Q: The target is a DUF4440 domain-containing protein from Gammaproteobacteria.

Target sequence: MVSHTSKLCLQEAVNAASLQWQDAFNDGDARACAALYEEDAIMHAIPFGIYCGRETIQSFWQQLIKDGFSDITYLNTNIKVINEQQAVLTANWIMNKASGVIHKEMWVKQDDGSVKLSEDHFEAV

Starting nanobody, numbered sequentially: QVQLQESGGGLVQAGGSLRLSCAASGSDSSLGLVTWYRQAPGKQREWVATMLGSFLKSYASSVEGRFTLSRDNAKNTVYLQMNSLKPEDTAVYYCNLRVGGADYWGQGTQVTVSS

Computed backbone of the complex, before any changes:
């Protein structure tokens, strides 16, 4: 069982990192987006495919930014703490030119206390 | 308001080709996430293909290799090139656009593939 205080700290870190990702995307900064992923993270972008590794994920977000996608906002965000190091985020998302669902963002606590994505499963709908 | 107009449907013999167009107009009508669906009589609406931006494309297994998405940004139009058409492809084809969380549909275009 994760303590109440430890659960709240991890939830706050994940919420802050999620907002940091959203701000980076909205600033057109694909490198900053990718920095929030683990080096070997796996991203499922439904229905398009699976993108493995930070460099590939950066290129994915760079392509969307180049195409003029911006103004992402997460709605109905829920953060579930799994253990002291891991939490799962689910949400809906909207952008200027797209929308969809976050089925699973697995956020993992790093040695330095920050959190990074190990898995990112979303669907464009 | 965004308006979508599908065109390019018609009657074609099996093995033939058609190109469907989905043209968006109105304020704030930039094409971002565009999805083609189809509905045959008495069946549920079926996902056909999705395009996000200029590079991300995905197709239902039943059409992969035969259908190709493309776009013309100057005309604010997405195309669905349908080759090697089969009678099973007979349906009304709809395009869908998601903009700012809102969902827009065209009226549909009929595709009929004769054997």
């Amino acid at each position: 069982m994760v303590s109440h205080t430890s659960k709240l700290c991890l939830q706050e870190a994940v919420n802050a990192a999620s907002l940091q990702w959203q701000d980076a995307f909205n600033d057109g900064d694909a490198r900053a987006c990718a920095a929030l992923y683990e080096e070997d993270a796996i991203m499922h972008a439904i229905p398009f495919g699976i993108y493995c590794g930070r460099e590939t994920i950066q290129s994915f977000w760079q392509q969307l930014i180049k195409d003029g996608f911006s103004d992402i906002t997460y709605l109905n965000t829920n953060i579930k703490v799994i253990n002291e190091q891991q939490a799962v985020l689910t949400a809906n998302w909207i952008m200027n030119k797209a929308s969809g669902v976050i089925h699973k963002e697995m956020w993992v606590k790093q040695d330095d206390g920050s959190v990074k994505l190990s898995e990112d499963h979303f669907e464009a709908v | 308001q965004v308006q979508l107009q599908e065109s390019g449907g018609g009657l074609v013999q099996a093995g033939g080709s058609l190109r469907l167009s989905c043209a968006a107009s109105g304020s704030d009508s930039s094409l971002g996430l565009v999805t083609w669906y189809r509905q045959a009589p008495g069946k549920q609406r079926e996902w056909v293909a999705t395009m996000l931006g200029s590079f991300l494309k995905s197709y239902a297994s039943s059409v992969e290799g035969r259908f190709t998405l493309s776009r013309d940004n100057a005309k604010n139009t997405v195309y669905l090139q349908m080759n090697s058409l089969k009678p099973e492809d007979t349906a009304v084809y709809y395009c869908n656009l998601r903009v700012g969380g809102a969902d827009y549909w065209g009226q549909g275009t009929q595709v009929t593939v004769s054997s």

A: All structures and outcomes here are model predictions, and none has been checked by experiment.

Q: What does the first step, L56A with G101L in the nanobody, do?

A: The pair is predicted to be advantageous. In CDR2, L56 lies against the target's F48 and F60, and the smaller alanine keeps only F48. In CDR3, G101 just grazes the target's I94 and M95, whereas leucine makes a hydrophobic contact with I94. Relief of crowding or the added contact could be responsible, but neither edit is tested alone. Both enter the parent sequence.

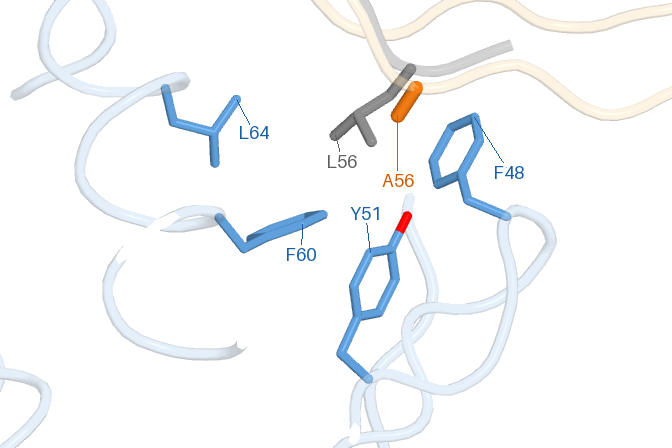
L56A near the target's F48, Y51, F60 and L64, with the old side chain gray, the new one orange and target residues blue. Only one of the repeated predictions is pictured each time, with dashes for its possible hydrogen bonds; the text counts only contacts that most of the models share.

Q: What about A56V?

A: Predicted affinity falls sharply. Valine keeps the contact with the target's F48 and adds F60, but the binder's F55 loses F60 and its S54 loses a hydrogen bond to the target's Q63. A side chain that branches so near the backbone may push its CDR2 neighbors out of place. Alanine stays.

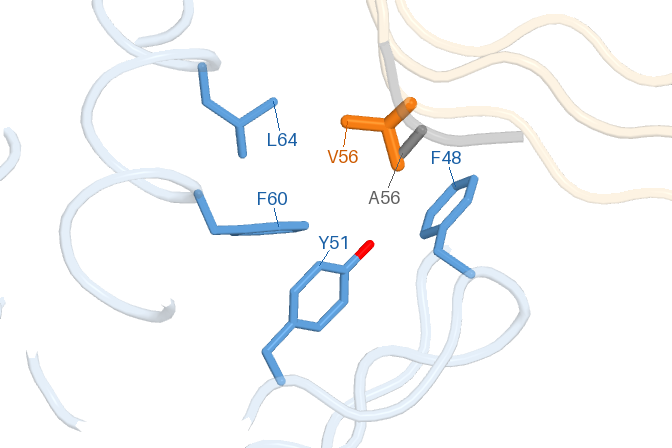
A56V with the target's F48, Y51, F60 and L64.

Q: How does R98K in CDR3 fare?

A: It is predicted to be tolerated. Like arginine, lysine rests against the target's V125 and hydrogen-bonds to its backbone, so either long, positive side chain seems to serve. The binder's S54 again loses its bond to Q63, which suggests that this loss alone does not explain the previous step. The parent sequence keeps R98.

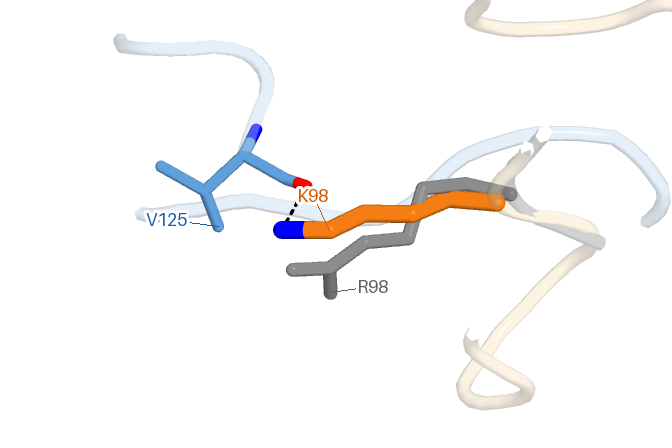
R98K beside the target's V125.

Q: And S58G, in CDR2?

A: This edit is expected to help. Serine touches the target's P47 and F48 and hydrogen-bonds to the P47 backbone, while glycine hardly reaches either. Elsewhere, the binder's L33 gains contact with the target's A98. Removing the side chain may let the surfaces settle together in a way that outweighs the lost bond. G58 joins the parent sequence.

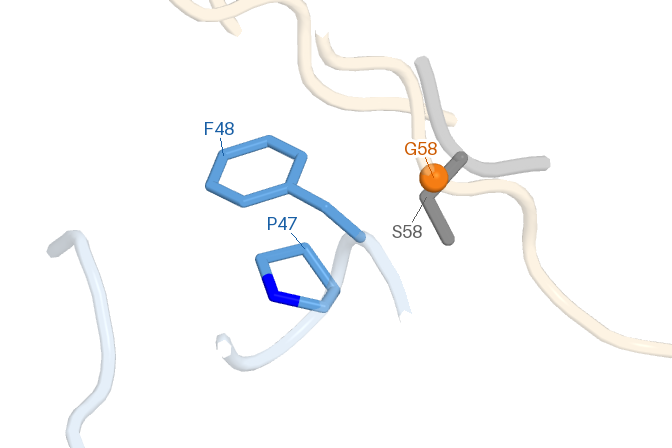
S58G next to the target's P47 and F48.

Q: What happens with F55Y?

A: By the model, the nanobody is less likely to bind. F55 in CDR2 sits against F60, Q63 and L64 on a target helix. Tyrosine keeps F60 and Q63 but loses L64, although the binder's A56 picks up F60. The added hydroxyl finds no hydrogen-bond partner on the target and probably suits this largely hydrophobic spot poorly. Phenylalanine is retained.

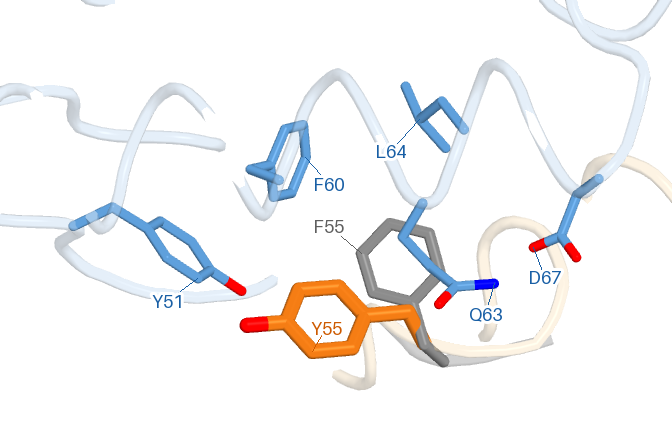
F55Y with the target's Y51, F60, Q63, L64 and D67.

Q: What does R98K do now that the parent sequence has G58?

A: Predicted affinity is about the same. Here arginine hydrogen-bonds to the target's S99 and the V125 backbone, whereas lysine simply leans on V125. Those bonds appear dispensable, at least when a long, positive side chain remains. The edit is not carried forward.

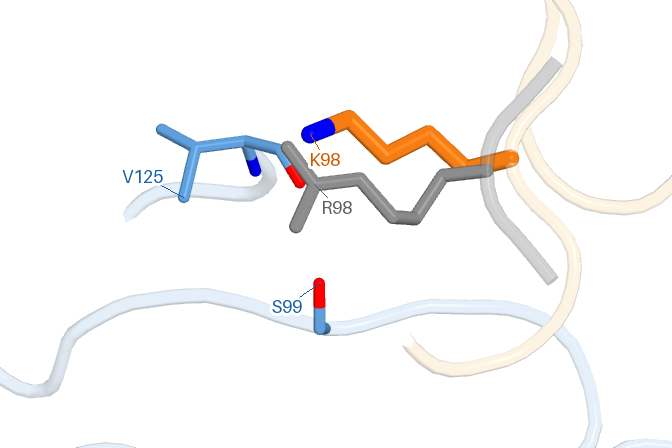
R98K near the target's S99 and V125.

Q: What about L33F together with R98D?

A: The combination is predicted to be severely damaging. In CDR1, phenylalanine keeps leucine's contacts with the target's A98, A124 and V125, but the backbone-to-backbone hydrogen bond with K97 goes. Aspartate at binder position 98 still bonds to S99 and touches A98, but loses the bond to the V125 backbone. The binder's T50 also leaves the target's P47. The ring may be too bulky, or a negative charge unwelcome near the end of the target chain; this step cannot separate the two. Both edits are dropped.

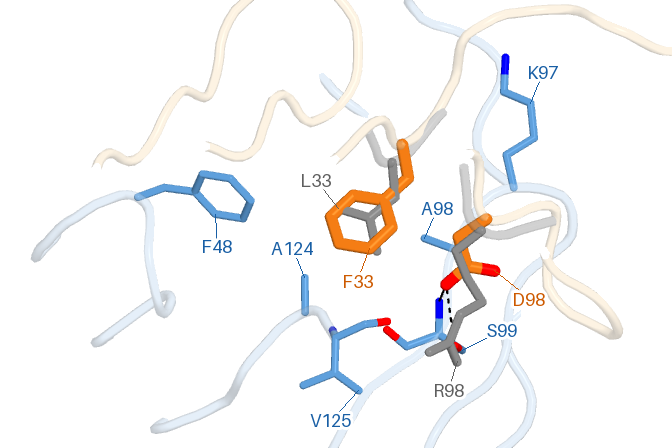
L33F and R98D among the target's F48, K97, A98, S99, A124 and V125.

Q: How does G58M turn out?

A: It is expected to hurt badly. Methionine makes the contacts with the target's P47 and F48 that glycine mostly lacks, yet the binder's W47, in the framework, and T50 both lose P47. The side chain seems to act as a wedge, holding its neighbors off the target. Glycine stays.

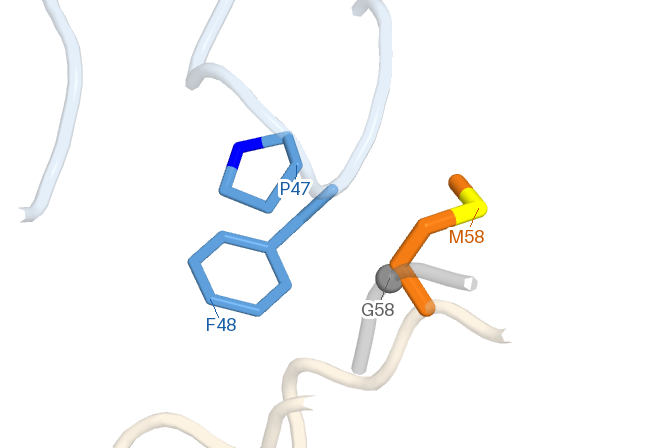
G58M against the target's P47 and F48.

Q: And L33Y with G100Q?

A: Predicted affinity falls. Tyrosine keeps the contacts with the target's A98, A124 and V125 and hydrogen-bonds to the backbones of the latter two, but gives up the backbone bond with K97. In CDR3, glutamine retains glycine's backbone bond to the target's S99 and adds contact with N96. The binder's T50 loses P47. An aromatic ring may fit position 33 poorly, though G100Q could equally be at fault. Neither edit is kept.

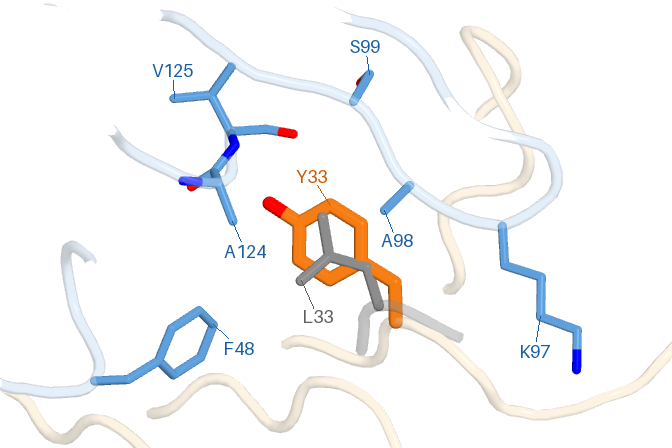
L33Y with the target's F48, K97, A98, S99, A124 and V125.

Q: What do G32E and G58A do together?

A: They make the nanobody much less likely to bind, by the model. G32 in CDR1 only skims the target's F69 and K97. Glutamate touches both and forms a salt bridge with K97, but also brings its negative charge close to the target's D67. Alanine at 58 fills in against P47 and F48. Meanwhile, the binder's L33 loses its backbone bond with K97, and T50 loses P47. Charge repulsion, crowding at 58 or both may be to blame. The parent sequence keeps both glycines.

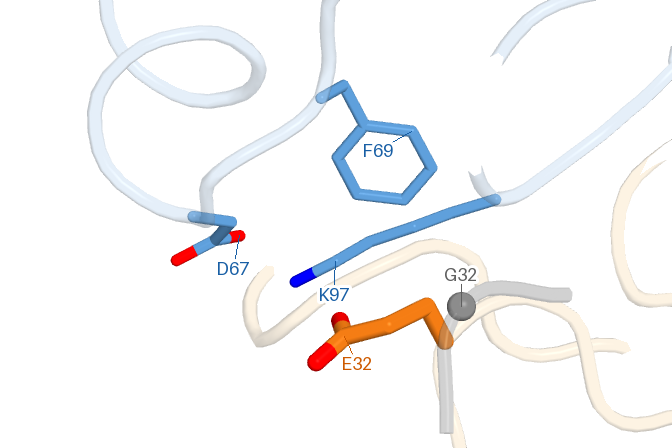
G32E near the target's D67, F69 and K97.

Q: What about K57W in CDR2?

A: The edit is predicted to be damaging. Neither lysine nor tryptophan does more than brush the target's P47 and F48, so the large ring gains nothing there. The binder's T50 loses P47, but the contacts offer no clear explanation. Lysine remains.

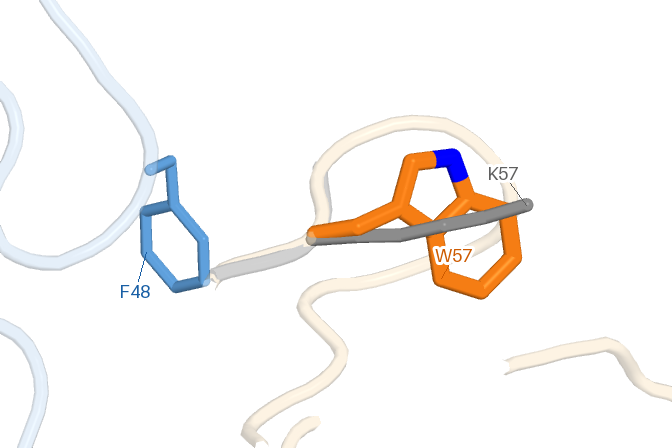
K57W beside the target's F48.

Q: How does G58R compare with the parent sequence?

A: It is expected to hurt. Unlike glycine, arginine presses against the target's P47 and F48 and hydrogen-bonds to the P47 backbone, much as the original serine does. The binder's R98 gains side-chain contact with V125, but W47 loses P47, and L33 loses both A98 and its backbone bond with K97. Filling this space again seems to disturb the wider fit, so G58 stays.

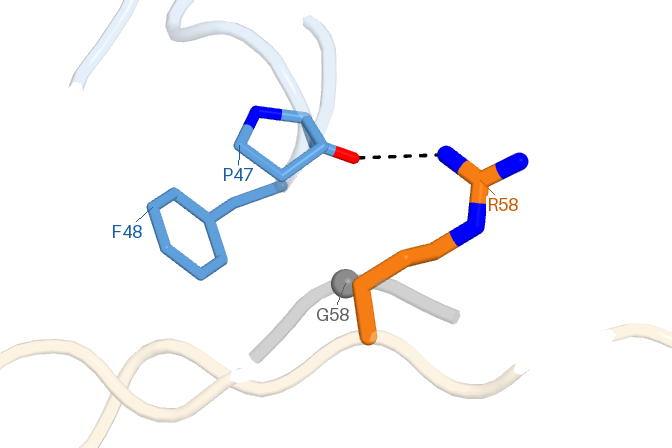
G58R with the target's P47 and F48.

Q: And L101F?

A: Predicted affinity is essentially unchanged. Phenylalanine keeps leucine's contact with the target's I94 and also reaches L75. This patch appears to accept either hydrophobic side chain, with no clear reward for the extra reach. The parent sequence retains leucine.

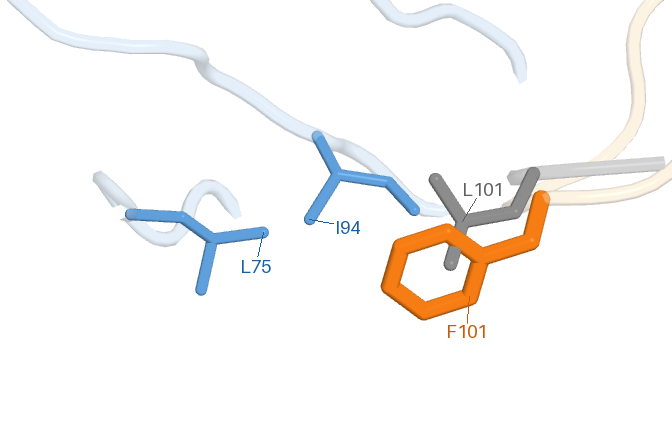
L101F next to the target's L75 and I94.

Q: What happens when L52A is combined with G58A?

A: The model makes binding less likely. L52 in CDR2 spans the target's F48, L64 and F69, while alanine reaches only F48. At 58, alanine again meets P47 and F48, which glycine hardly touches. Emptying a hydrophobic space and filling a tight one could each carry a cost, and their shares are unknown. Neither edit is adopted.

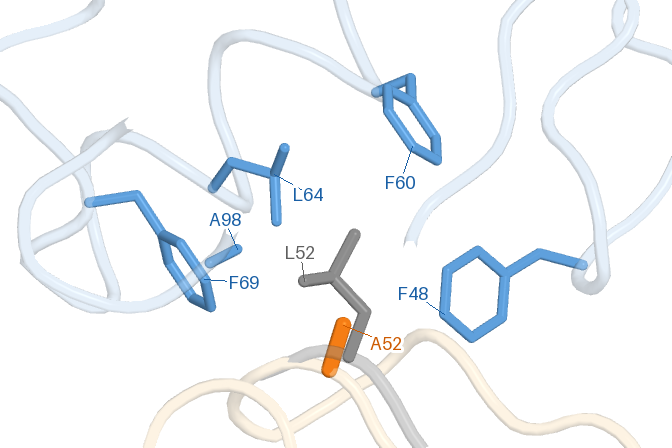
L52A with the target's F48, F60, L64, F69 and A98.

Q: What about L33M?

A: It is predicted to be tolerated. Flexible, hydrophobic methionine preserves the contacts with the target's A98, A124 and V125. The backbone bond with K97 disappears, as does the contact between the binder's T50 and P47, so those losses alone probably do not explain the earlier setbacks that share them. Leucine stays.

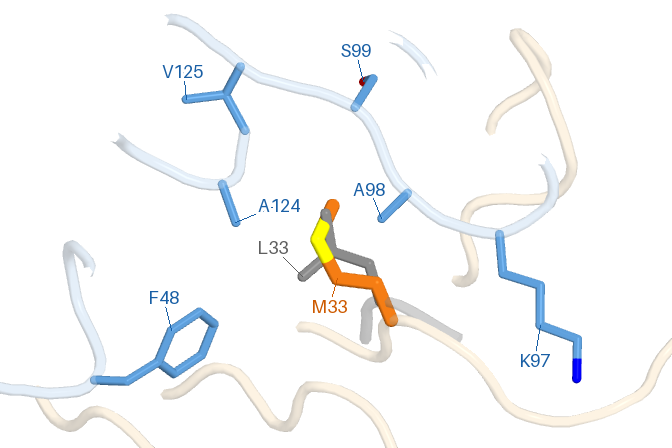
L33M among the target's F48, K97, A98, S99, A124 and V125.

Q: And M51L with G58M?

A: Predicted affinity drops steeply. M51 in CDR2 has only a glancing contact with the target's F48, and leucine has no lasting contact at all. Methionine at 58 again lodges against P47 and F48. The binder's W47 loses P47, and L33 loses A98 and its K97 bond, while R98 gains side-chain contact with V125. G58M is strongly unfavorable by itself and could account for the result, leaving the effect of M51L unclear. Both are discarded.

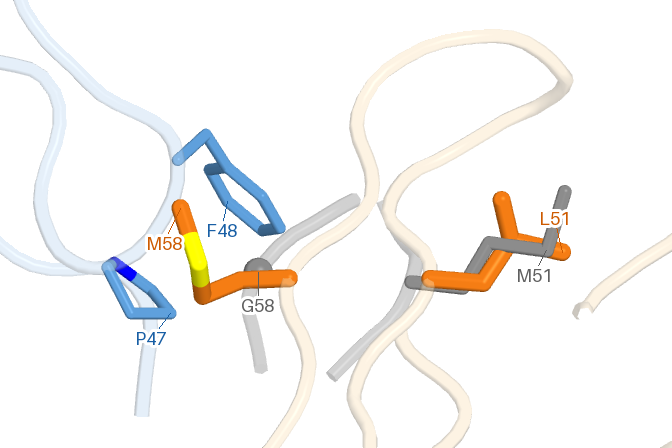
G58M and M51L near the target's P47 and F48.

Q: Which design comes out best overall?

A: The one carrying L56A, S58G and G101L. It is predicted to bind far better than the starting nanobody, and the model is confident in its interface.

Final sequence: QVQLQESGGGLVQAGGSLRLSCAASGSDSSLGLVTWYRQAPGKQREWVATMLGSFAKGYASSVEGRFTLSRDNAKNTVYLQMNSLKPEDTAVYYCNLRVGLADYWGQGTQVTVSS

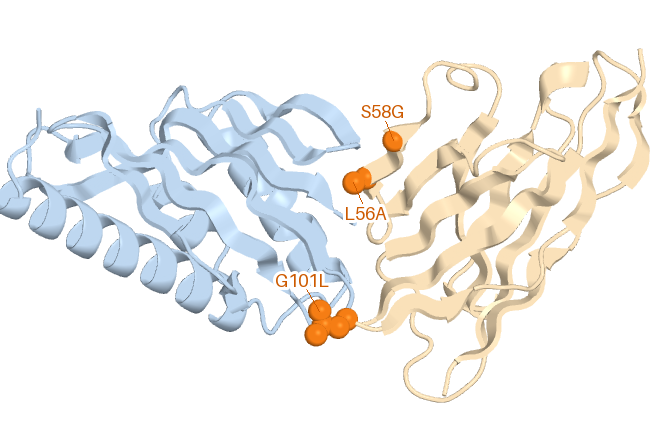
The final complex, with the target pale blue, the binder pale orange and side chains that differ from the start as orange spheres.

Q: What does this target want from a binder?

A: The predictions favor a close, mainly hydrophobic fit by CDR2. The binder's L52 and F55 cover the target's F48, F60, L64 and F69, while W47 and T50 meet P47, and S54 hydrogen-bonds to Q63 and D67. Room matters here: glycine is preferred at binder position 58, even over side chains that add contacts, and alanine is preferred to valine at 56.

In CDR1 and CDR3, the predictions accept leucine or methionine at 33, against the target's A98, A124 and V125; arginine or lysine at 98, near V125; and leucine or phenylalanine at 101, against I94.

They argue against a side chain at 58, valine at 56, tyrosine at 55 and tryptophan at 57. Aromatic rings at 33, acidic residues at 32 or 98, alanine at 52 and glutamine at 100 are also suspect, though each appears only alongside another edit.